Engineer: How does a helical minibinder grip a patch where alanines and a leucine lie among charged arginines, glutamates and aspartates? That is the problem posed by this GAF domain-containing protein from Symmachiella.

The target sequence is: MEQSSDLNPILSAFQKDLHAGTPPLDALRAILTATSGRAVGLWRRQDDTLLQIGFCTVDDMPAETHDAFAAATKHVPLNETGLGIVKAVQTAAPALADLDTQATVLETSATWLARFAARRSLAVPTLSNGTINGVLAVSTAKDLTPGHAEWDLICRLAAELGDLLPTSD

The starting binder, 80 residues long, is: SRLIEELRRAFKDHPDPAKFIKEFKRAMIELYKAYERLLREAERESEEAAKRVFRAYFELIGELGKLLEEAEEEEARARQ

Predicted starting complex, target first:
């Protein structure tokens, strides 16, 4: 079980950038390091749309791949059923896209996983006052299942992030 | 590349574009799985072999991703 002291540097970095109204890239990059992830993003819910707050990838990701996903998910309608970030919001629960078991259900996520050279991704909703207001997602080539430290870290971060997200534009 | 141009022509000539796109997506996933196996083998040989496999994969999957985006845009326009 992760200690809350391990989260504080990451949460502080989120708070700094979110307060300044800038993408929280330092915090997102720290998540990539802590999870050995290949891609990480944060989206805020506004009505029936997810608005991208920030997205970053490992240094060896081609810029073209990074830019394509960032553009494709800048605004994501909540009726987009092939994406894990939408599934997480719709079900109010973690959504795992895994090429071995769930590729046919989250087909759009699966093709992005291939483009990232990642086997799976986990999307976890963020909450404020019991309302889902966003989603944090990490893609990785490593195992990612409940009970793994990386899974627990992502879930604990998402649980703290909801109260840090902007409430509206 | 010649493979990408052949795939582009196959898409344009395909009688069912939506089916072509779905099968194309599945082929991209199978390509990644093949890449995983090749990368593990290359890593056992040398760091340089692994870098070559990695670069080759990203060149190919990147071109396939662009073709997928083009195909999806063309199929969406045809439905309007």
């Amino acid at each position: 079980m992760e200690q809350s002291s391990d989260l504080n540097p990451i949460l502080s970095a989120f708070q700094k950038d979110l307060h300044a109204g800038t993408p929280p890239l330092d915090a997102l990059r720290a998540i990539l390091t802590a999870t050995s992830g290949r891609a990480v993003g944060l989206w805020r819910r506004q009505d029936d749309t997810l608005l991208q707050i920030g997205f970053c990838t490992v240094d060896d990701m081609p810029a073209e791949t990074h830019d394509a996903f960032a553009a494709a998910t800048k605004h994501v309608p909540l009726n987009e059923t092939g994406l894990g970030i939408v599934k997480a919001v719709q079900t109010a629960a973690p959504a795992l896209a895994d090429l071995d078991t769930q590729a046919t259900v989250l087909e759009t996520s699966a093709t992005w996983l291939a483009r990232f050279a990642a086997r799976r991704s986990l999307a976890v909703p963020t909450l404020s006052n019991g309302t889902i207001n966003g989603v944090l997602a990490v893609s990785t080539a490593k195992d990612l299942t409940p009970g793994h430290a990386e899974w627990d870290l992502i879930c604990r971060l998402a649980a703290e992030l909801g109260d840090l997200l902007p409430t509206s534009d | 590349s010649r493979l990408i141009e052949e795939l582009r022509r196959a898409f344009k000539d395909h009688p069912d574009p939506a089916k072509f796109i779905k099968e194309f997506k599945r082929a991209m996933i199978e390509l990644y799985k093949a890449y995983e196996r090749l990368l593990r083998e290359a890593e056992r040989e040398s760091e340089e072999a692994a870098k070559r496999v990695f670069r080759a994969y990203f060149e190919l999957i990147g071109e396939l991703g662009k073709l997928l985006e083009e195909a999806e845009e063309e199929e969406a326009r045809a439905r309007q």

Analyst: The binder meets that patch with its second and third helices. All structures and binding effects here are a prediction model's presumably reasonable guesses, not measurements.

Engineer: The first candidate changes the binder's Arg26 to Tyr, in helix 2. What happens?

Analyst: Predicted affinity is lower. Arginine forms a salt bridge with target Glu107, whereas tyrosine rests against target Thr104. The neutral ring apparently does not make up for the lost charge pair, so the starting sequence remains the working design.

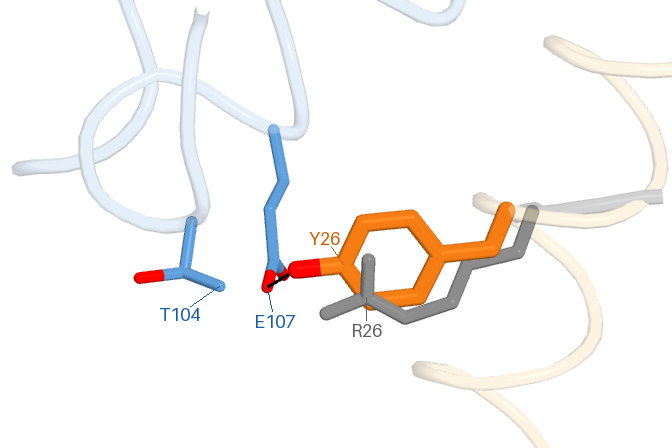
Binder Arg26 to Tyr, with the old side chain gray, the new one orange, and target Thr104 and Glu107 blue. Dashes in these pictures mark polar contacts in a single prediction; the description keeps to bonds found in a majority of the models.

Engineer: What about Tyr32 to Asp with Tyr35 to Asp, on the same helix?

Analyst: Predicted affinity is far lower. Tyr32 lies against target Leu99, Ala114, Ala117, Ala118 and Arg119, hydrogen bonding to that arginine's backbone, while Tyr35 grazes Ala117. With the aspartates, the binder cannot be placed reliably. Burying charges on this largely nonpolar surface is probably costly, though neither mutation is isolated.

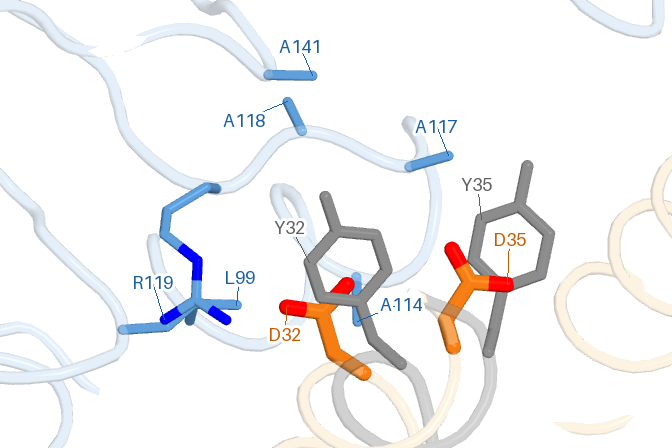
Tyr32 to Asp and Tyr35 to Asp, overlaid on the earlier pose near target Leu99, Ala117 and Arg119.

Engineer: And Lys25 to Gln with Met28 to Ile, also in helix 2?

Analyst: That pair lowers predicted affinity. Glutamine keeps the lysine's contact with target Thr111, but isoleucine sits against Thr111 where methionine reaches target Arg115. Binder Tyr32 and Ile61 also lose some packing. Shorter reach at 28 may matter, but either mutation could be responsible.

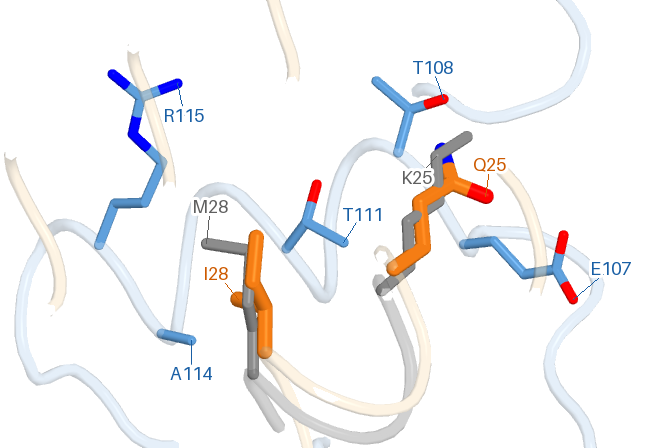
Lys25 to Gln and Met28 to Ile beside target Thr111 and Arg115.

Engineer: In helix 3, how does Ile61 to Phe fare?

Analyst: It comes out much lower in predicted affinity. Isoleucine touches target Ala114 and Arg115, and phenylalanine keeps only Ala114. New hydrogen bonds from binder Lys25 and Tyr32 do not compensate. The ring may be too bulky to let the helices seat closely.

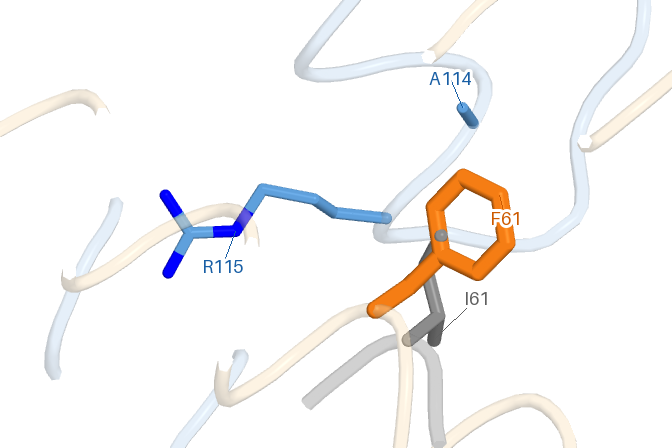
Ile61 to Phe beside target Ala114 and Arg115.

Engineer: Further along that helix, Glu69 to Pro?

Analyst: Predicted affinity drops sharply. The salt bridge to target Arg115 disappears, and proline makes no lasting contact. Lacking a backbone amide hydrogen, it may also disturb the helix.

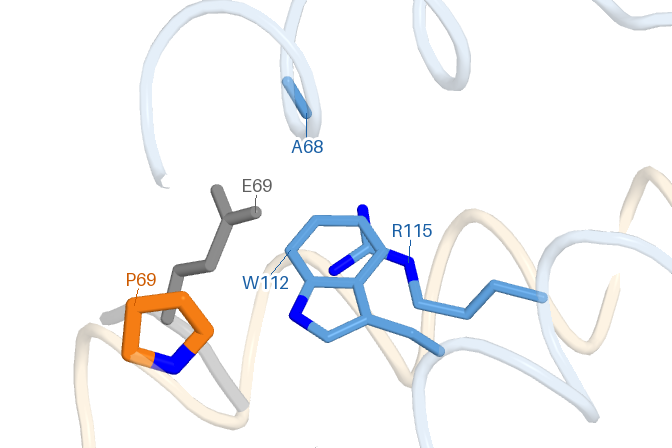
Glu69 to Pro with target Ala68, Trp112 and Arg115.

Engineer: What does Tyr32 to Ala do?

Analyst: Predicted affinity is higher, and this becomes the working design. Alanine keeps contact with target Leu99 and Ala114 but gives up the ring's other packing and its hydrogen bond. Binder Lys33 now touches target Asp100. The contacts alone hardly explain the gain; perhaps a small nonpolar residue relieves crowding.

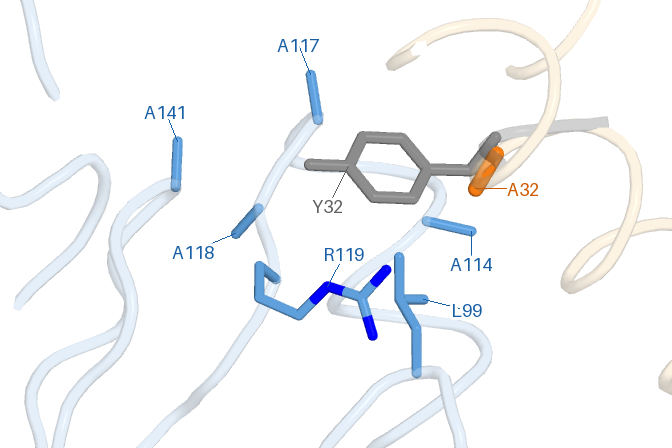
Tyr32 to Ala among target Leu99, Ala114, Ala117 and Arg119.

Engineer: Suppose we combine Tyr35 to Ile with Phe58 to Trp, the latter in helix 3.

Analyst: The candidate has far lower predicted affinity. Position 35 loses its light touch on target Ala117. Tryptophan retains target Met61, Pro62 and Ala117, adds Arg38 and Asp60, and loses Phe116, while binder Phe54 shifts from Asp60 to Ala117. The larger ring may displace its neighbor, but the mutations' effects cannot be separated.

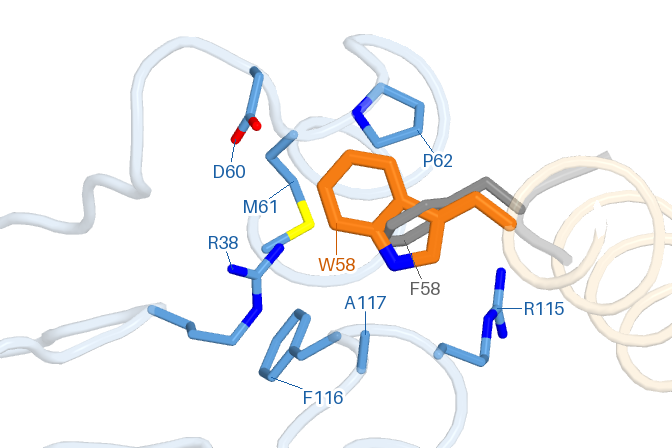
Phe58 to Trp with target Arg38, Asp60, Met61, Pro62 and Phe116.

Engineer: How about Lys22 to Glu in helix 2, together with Glu69 to Phe?

Analyst: Predicted affinity is much lower, and no dependable binding arrangement emerges. Lys22 has no stable target contact in the working design, whereas Glu69 pairs with target Arg115. Losing that pair is a likely cause, consistent with the proline result, although the charge reversal could contribute.

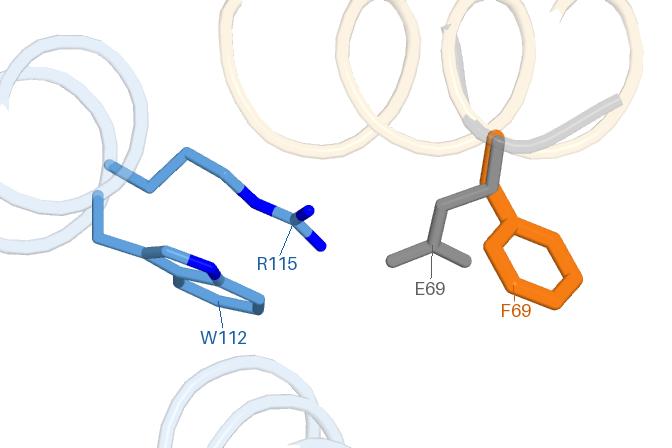
Glu69 to Phe, overlaid on the earlier pose near target Trp112 and Arg115.

Engineer: And Glu36 to Phe, in helix 2?

Analyst: This raises predicted affinity, so Phe36 joins Ala32 in the working design. A salt bridge with target Arg119 gives way to packing against Leu99, Ala117, Ala118, Arg119 and Ala141. The ring covers much of the surface that binder Tyr32 covers in the starting design, and burying it plausibly outweighs the charge pair.

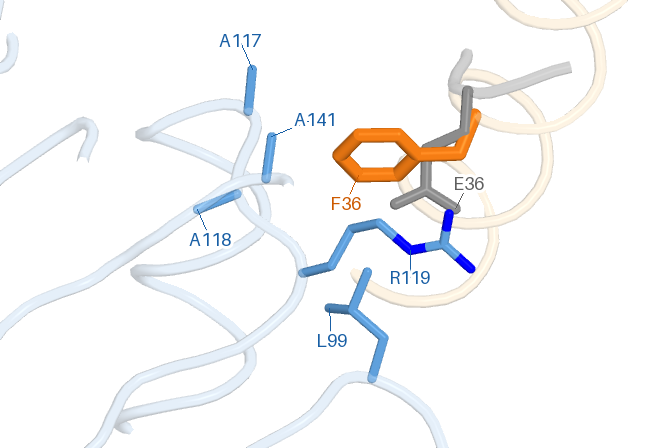
Glu36 to Phe among target Leu99, Ala117, Ala118, Arg119 and Ala141.

Engineer: What comes of Met28 to Phe with Phe36 to Gln?

Analyst: A large fall in predicted affinity. Phe28 adds target Ala114 to the methionine's contacts, now Thr111 and Arg115. Gln36 hydrogen bonds to the backbone of target Ala118 but loses the ring's packing. That loss is a plausible cause, though bulk at 28 may also hurt.

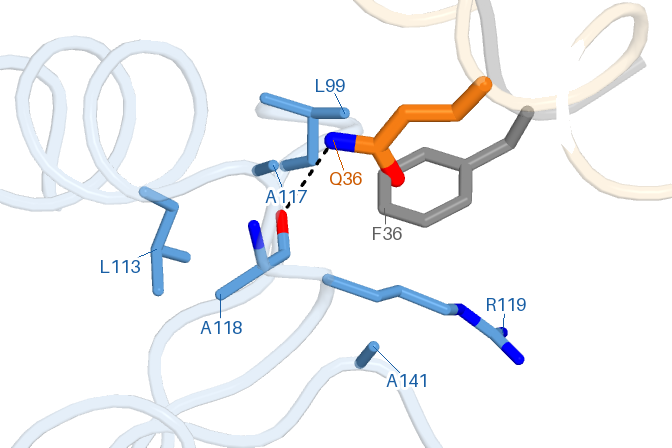
Phe36 to Gln near target Leu99, Ala118 and Arg119.

Engineer: What about Tyr57 to Val, in helix 3?

Analyst: Predicted affinity is far lower. Tyrosine hydrogen bonds to the backbone of target Ala114 and leans on Ala117. Valine does neither, presumably because it is short and has no hydroxyl.

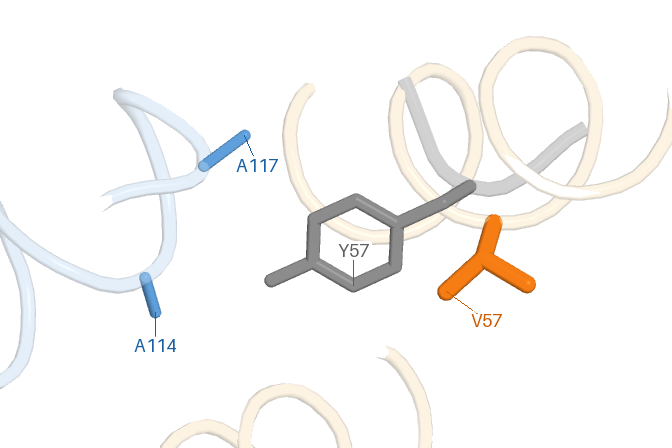
Tyr57 to Val beside target Ala114 and Ala117.

Engineer: And Phe58 to Met with Glu69 to Asp?

Analyst: Together they give higher predicted affinity, and both enter the working design. Phenylalanine touches target Arg38, Met61, Pro62, Phe116 and Ala117, while methionine keeps only Pro62. Aspartate preserves the bridge to target Arg115. Reduced contact does not explain a gain, though a flexible chain may fit with less strain.

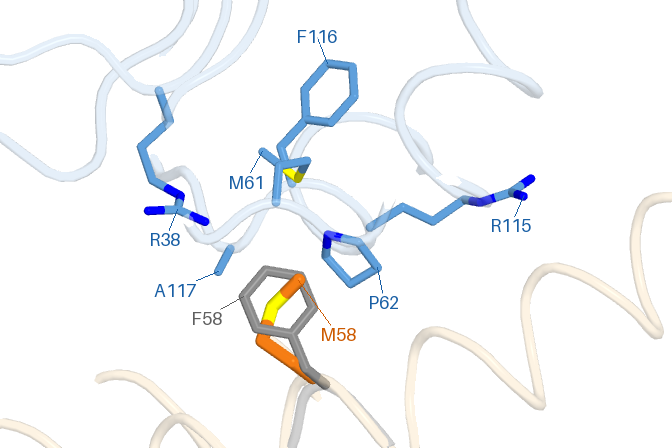
Phe58 to Met with target Arg38, Met61, Pro62 and Phe116.

Engineer: What if we change Asp69 to Glu again?

Analyst: Predicted affinity is essentially unchanged, so Asp69 stays. Either acid pairs with target Arg115. Since this candidate retains Met58, it points to the methionine as the source of the preceding gain.

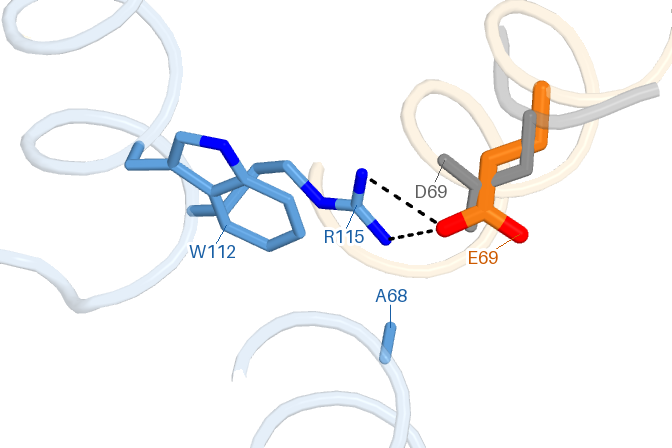
Asp69 to Glu with target Ala68, Trp112 and Arg115.

Engineer: How does Gly65 to Tyr, in helix 3, turn out?

Analyst: Much lower in predicted affinity. Glycine just brushes target Arg115. Tyrosine packs against it and target Thr111, and hydrogen bonds to the threonine's backbone. However, binder Met28 loses both those partners, and binder Ile61 loses target Ala114. Glycine seems to leave room that its neighbors need.

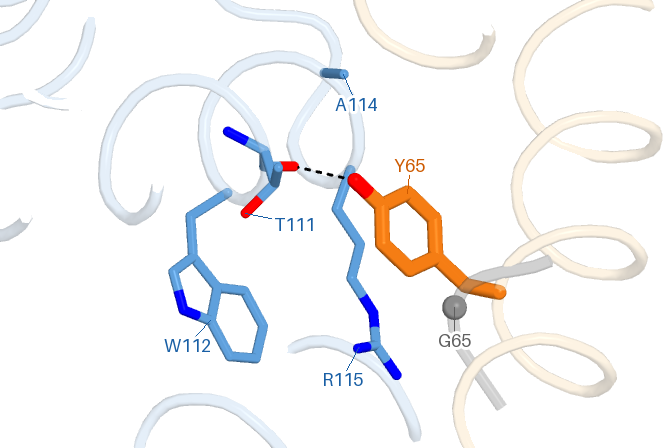
Gly65 to Tyr among target Thr111, Trp112, Ala114 and Arg115.

Engineer: And Phe36 to Trp?

Analyst: Predicted affinity is about level, and Phe36 is retained. Tryptophan misses target Leu99 but still covers Ala117, Ala118, Arg119 and Ala141, suggesting that either aromatic suits this patch.

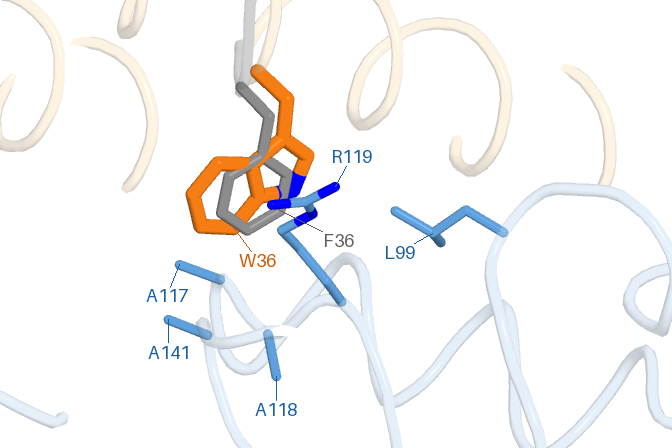
Phe36 to Trp near target Leu99, Ala117, Arg119 and Ala141.

Engineer: What about Tyr35 to Leu with Arg40 to Gln, both in helix 2?

Analyst: Predicted affinity goes down. Tyr35 now rests on target Ala117, and Arg40 sits near the similarly charged target Arg119. Neither replacement holds a contact. Binder Ala32 also loses target Leu99, and binder Phe36 loses target Ala141. Lost packing may outweigh any relief from repulsion.

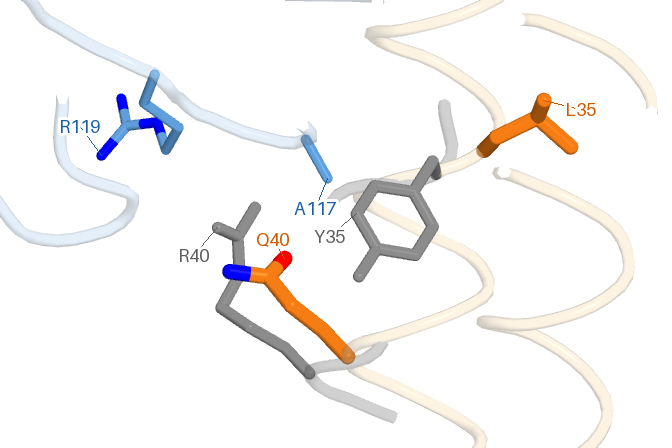
Tyr35 to Leu and Arg40 to Gln beside target Ala117 and Arg119.

Engineer: What happens with Met28 to Arg?

Analyst: Predicted affinity is far lower. Methionine nestles against target Thr111 and Arg115, but with arginine the binder's placement becomes uncertain. A positive charge so near Arg115 probably brings repulsion where there was nonpolar packing.

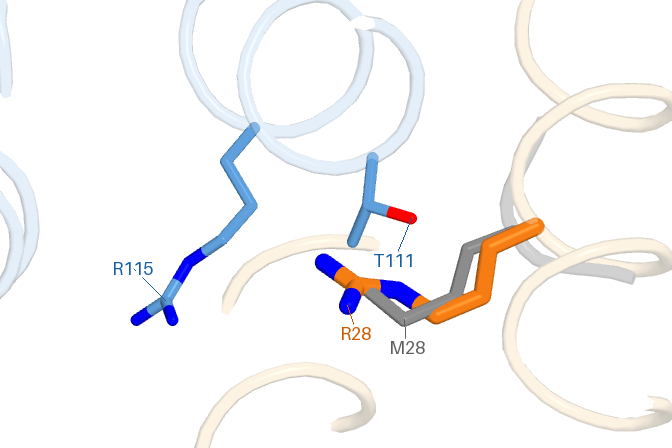
Met28 to Arg beside target Thr111 and Arg115.

Engineer: And Arg40 to His alone?

Analyst: There is no appreciable change in predicted affinity, so Arg40 stays. Histidine avoids the close approach to target Arg119 and finds no other partner. Position 40 appears tolerant, which hints that Leu35 is the liability in the candidate with Gln40.

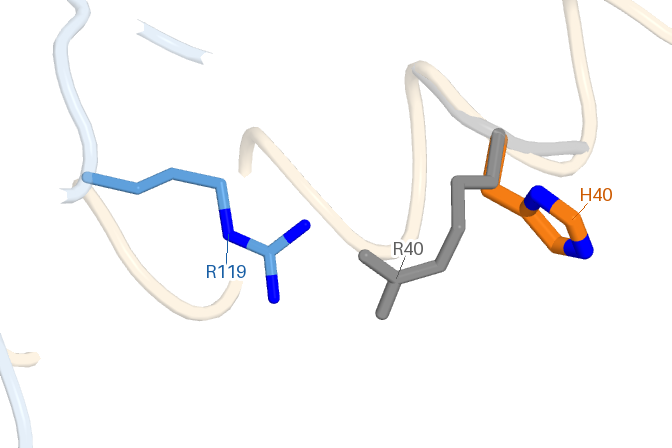
Arg40 to His near target Arg119.

Engineer: Which design comes out best overall?

Analyst: The one carrying Tyr32 to Ala, Glu36 to Phe, Phe58 to Met and Glu69 to Asp. Its predicted affinity is far higher than the starting binder's, and its interface is modelled with confidence.

Its sequence is: SRLIEELRRAFKDHPDPAKFIKEFKRAMIELAKAYFRLLREAERESEEAAKRVFRAYMELIGELGKLLDEAEEEEARARQ

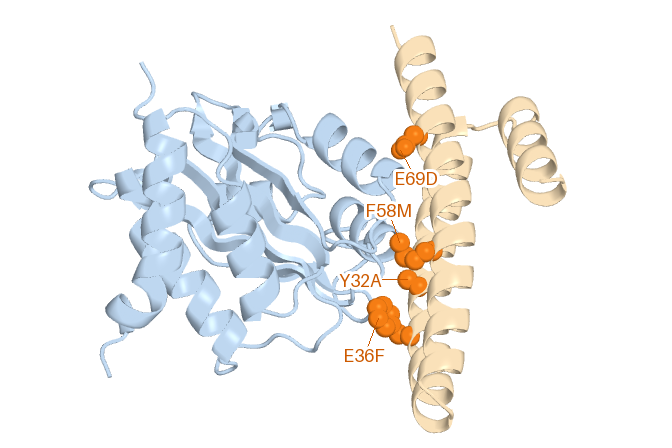
The final complex, target pale blue and binder pale orange, with the changed side chains Ala32, Phe36, Met58 and Asp69 as orange spheres.

Engineer: So what does this target want from a binder?

Analyst: The predictions favor a snug nonpolar center flanked by charge pairs. On helix 2, that means a small alanine at 32, Phe or Trp at 36 over the target's alanines, Met28 against target Thr111 and Arg115, and probably Tyr35. On helix 3, they favor Tyr57 for its hydrogen bond to the target backbone, a flexible Met58, and Ile61. The salt bridges call for Arg26 facing target Glu107 and either acid at 69 facing target Arg115.

They disfavor bulky rings at 61 or 65, arginine at 28, aspartates at 32 and 35 together, and proline at 69. Extra contacts are a poor guide here, since a side chain seems to help only when its neighbors still fit.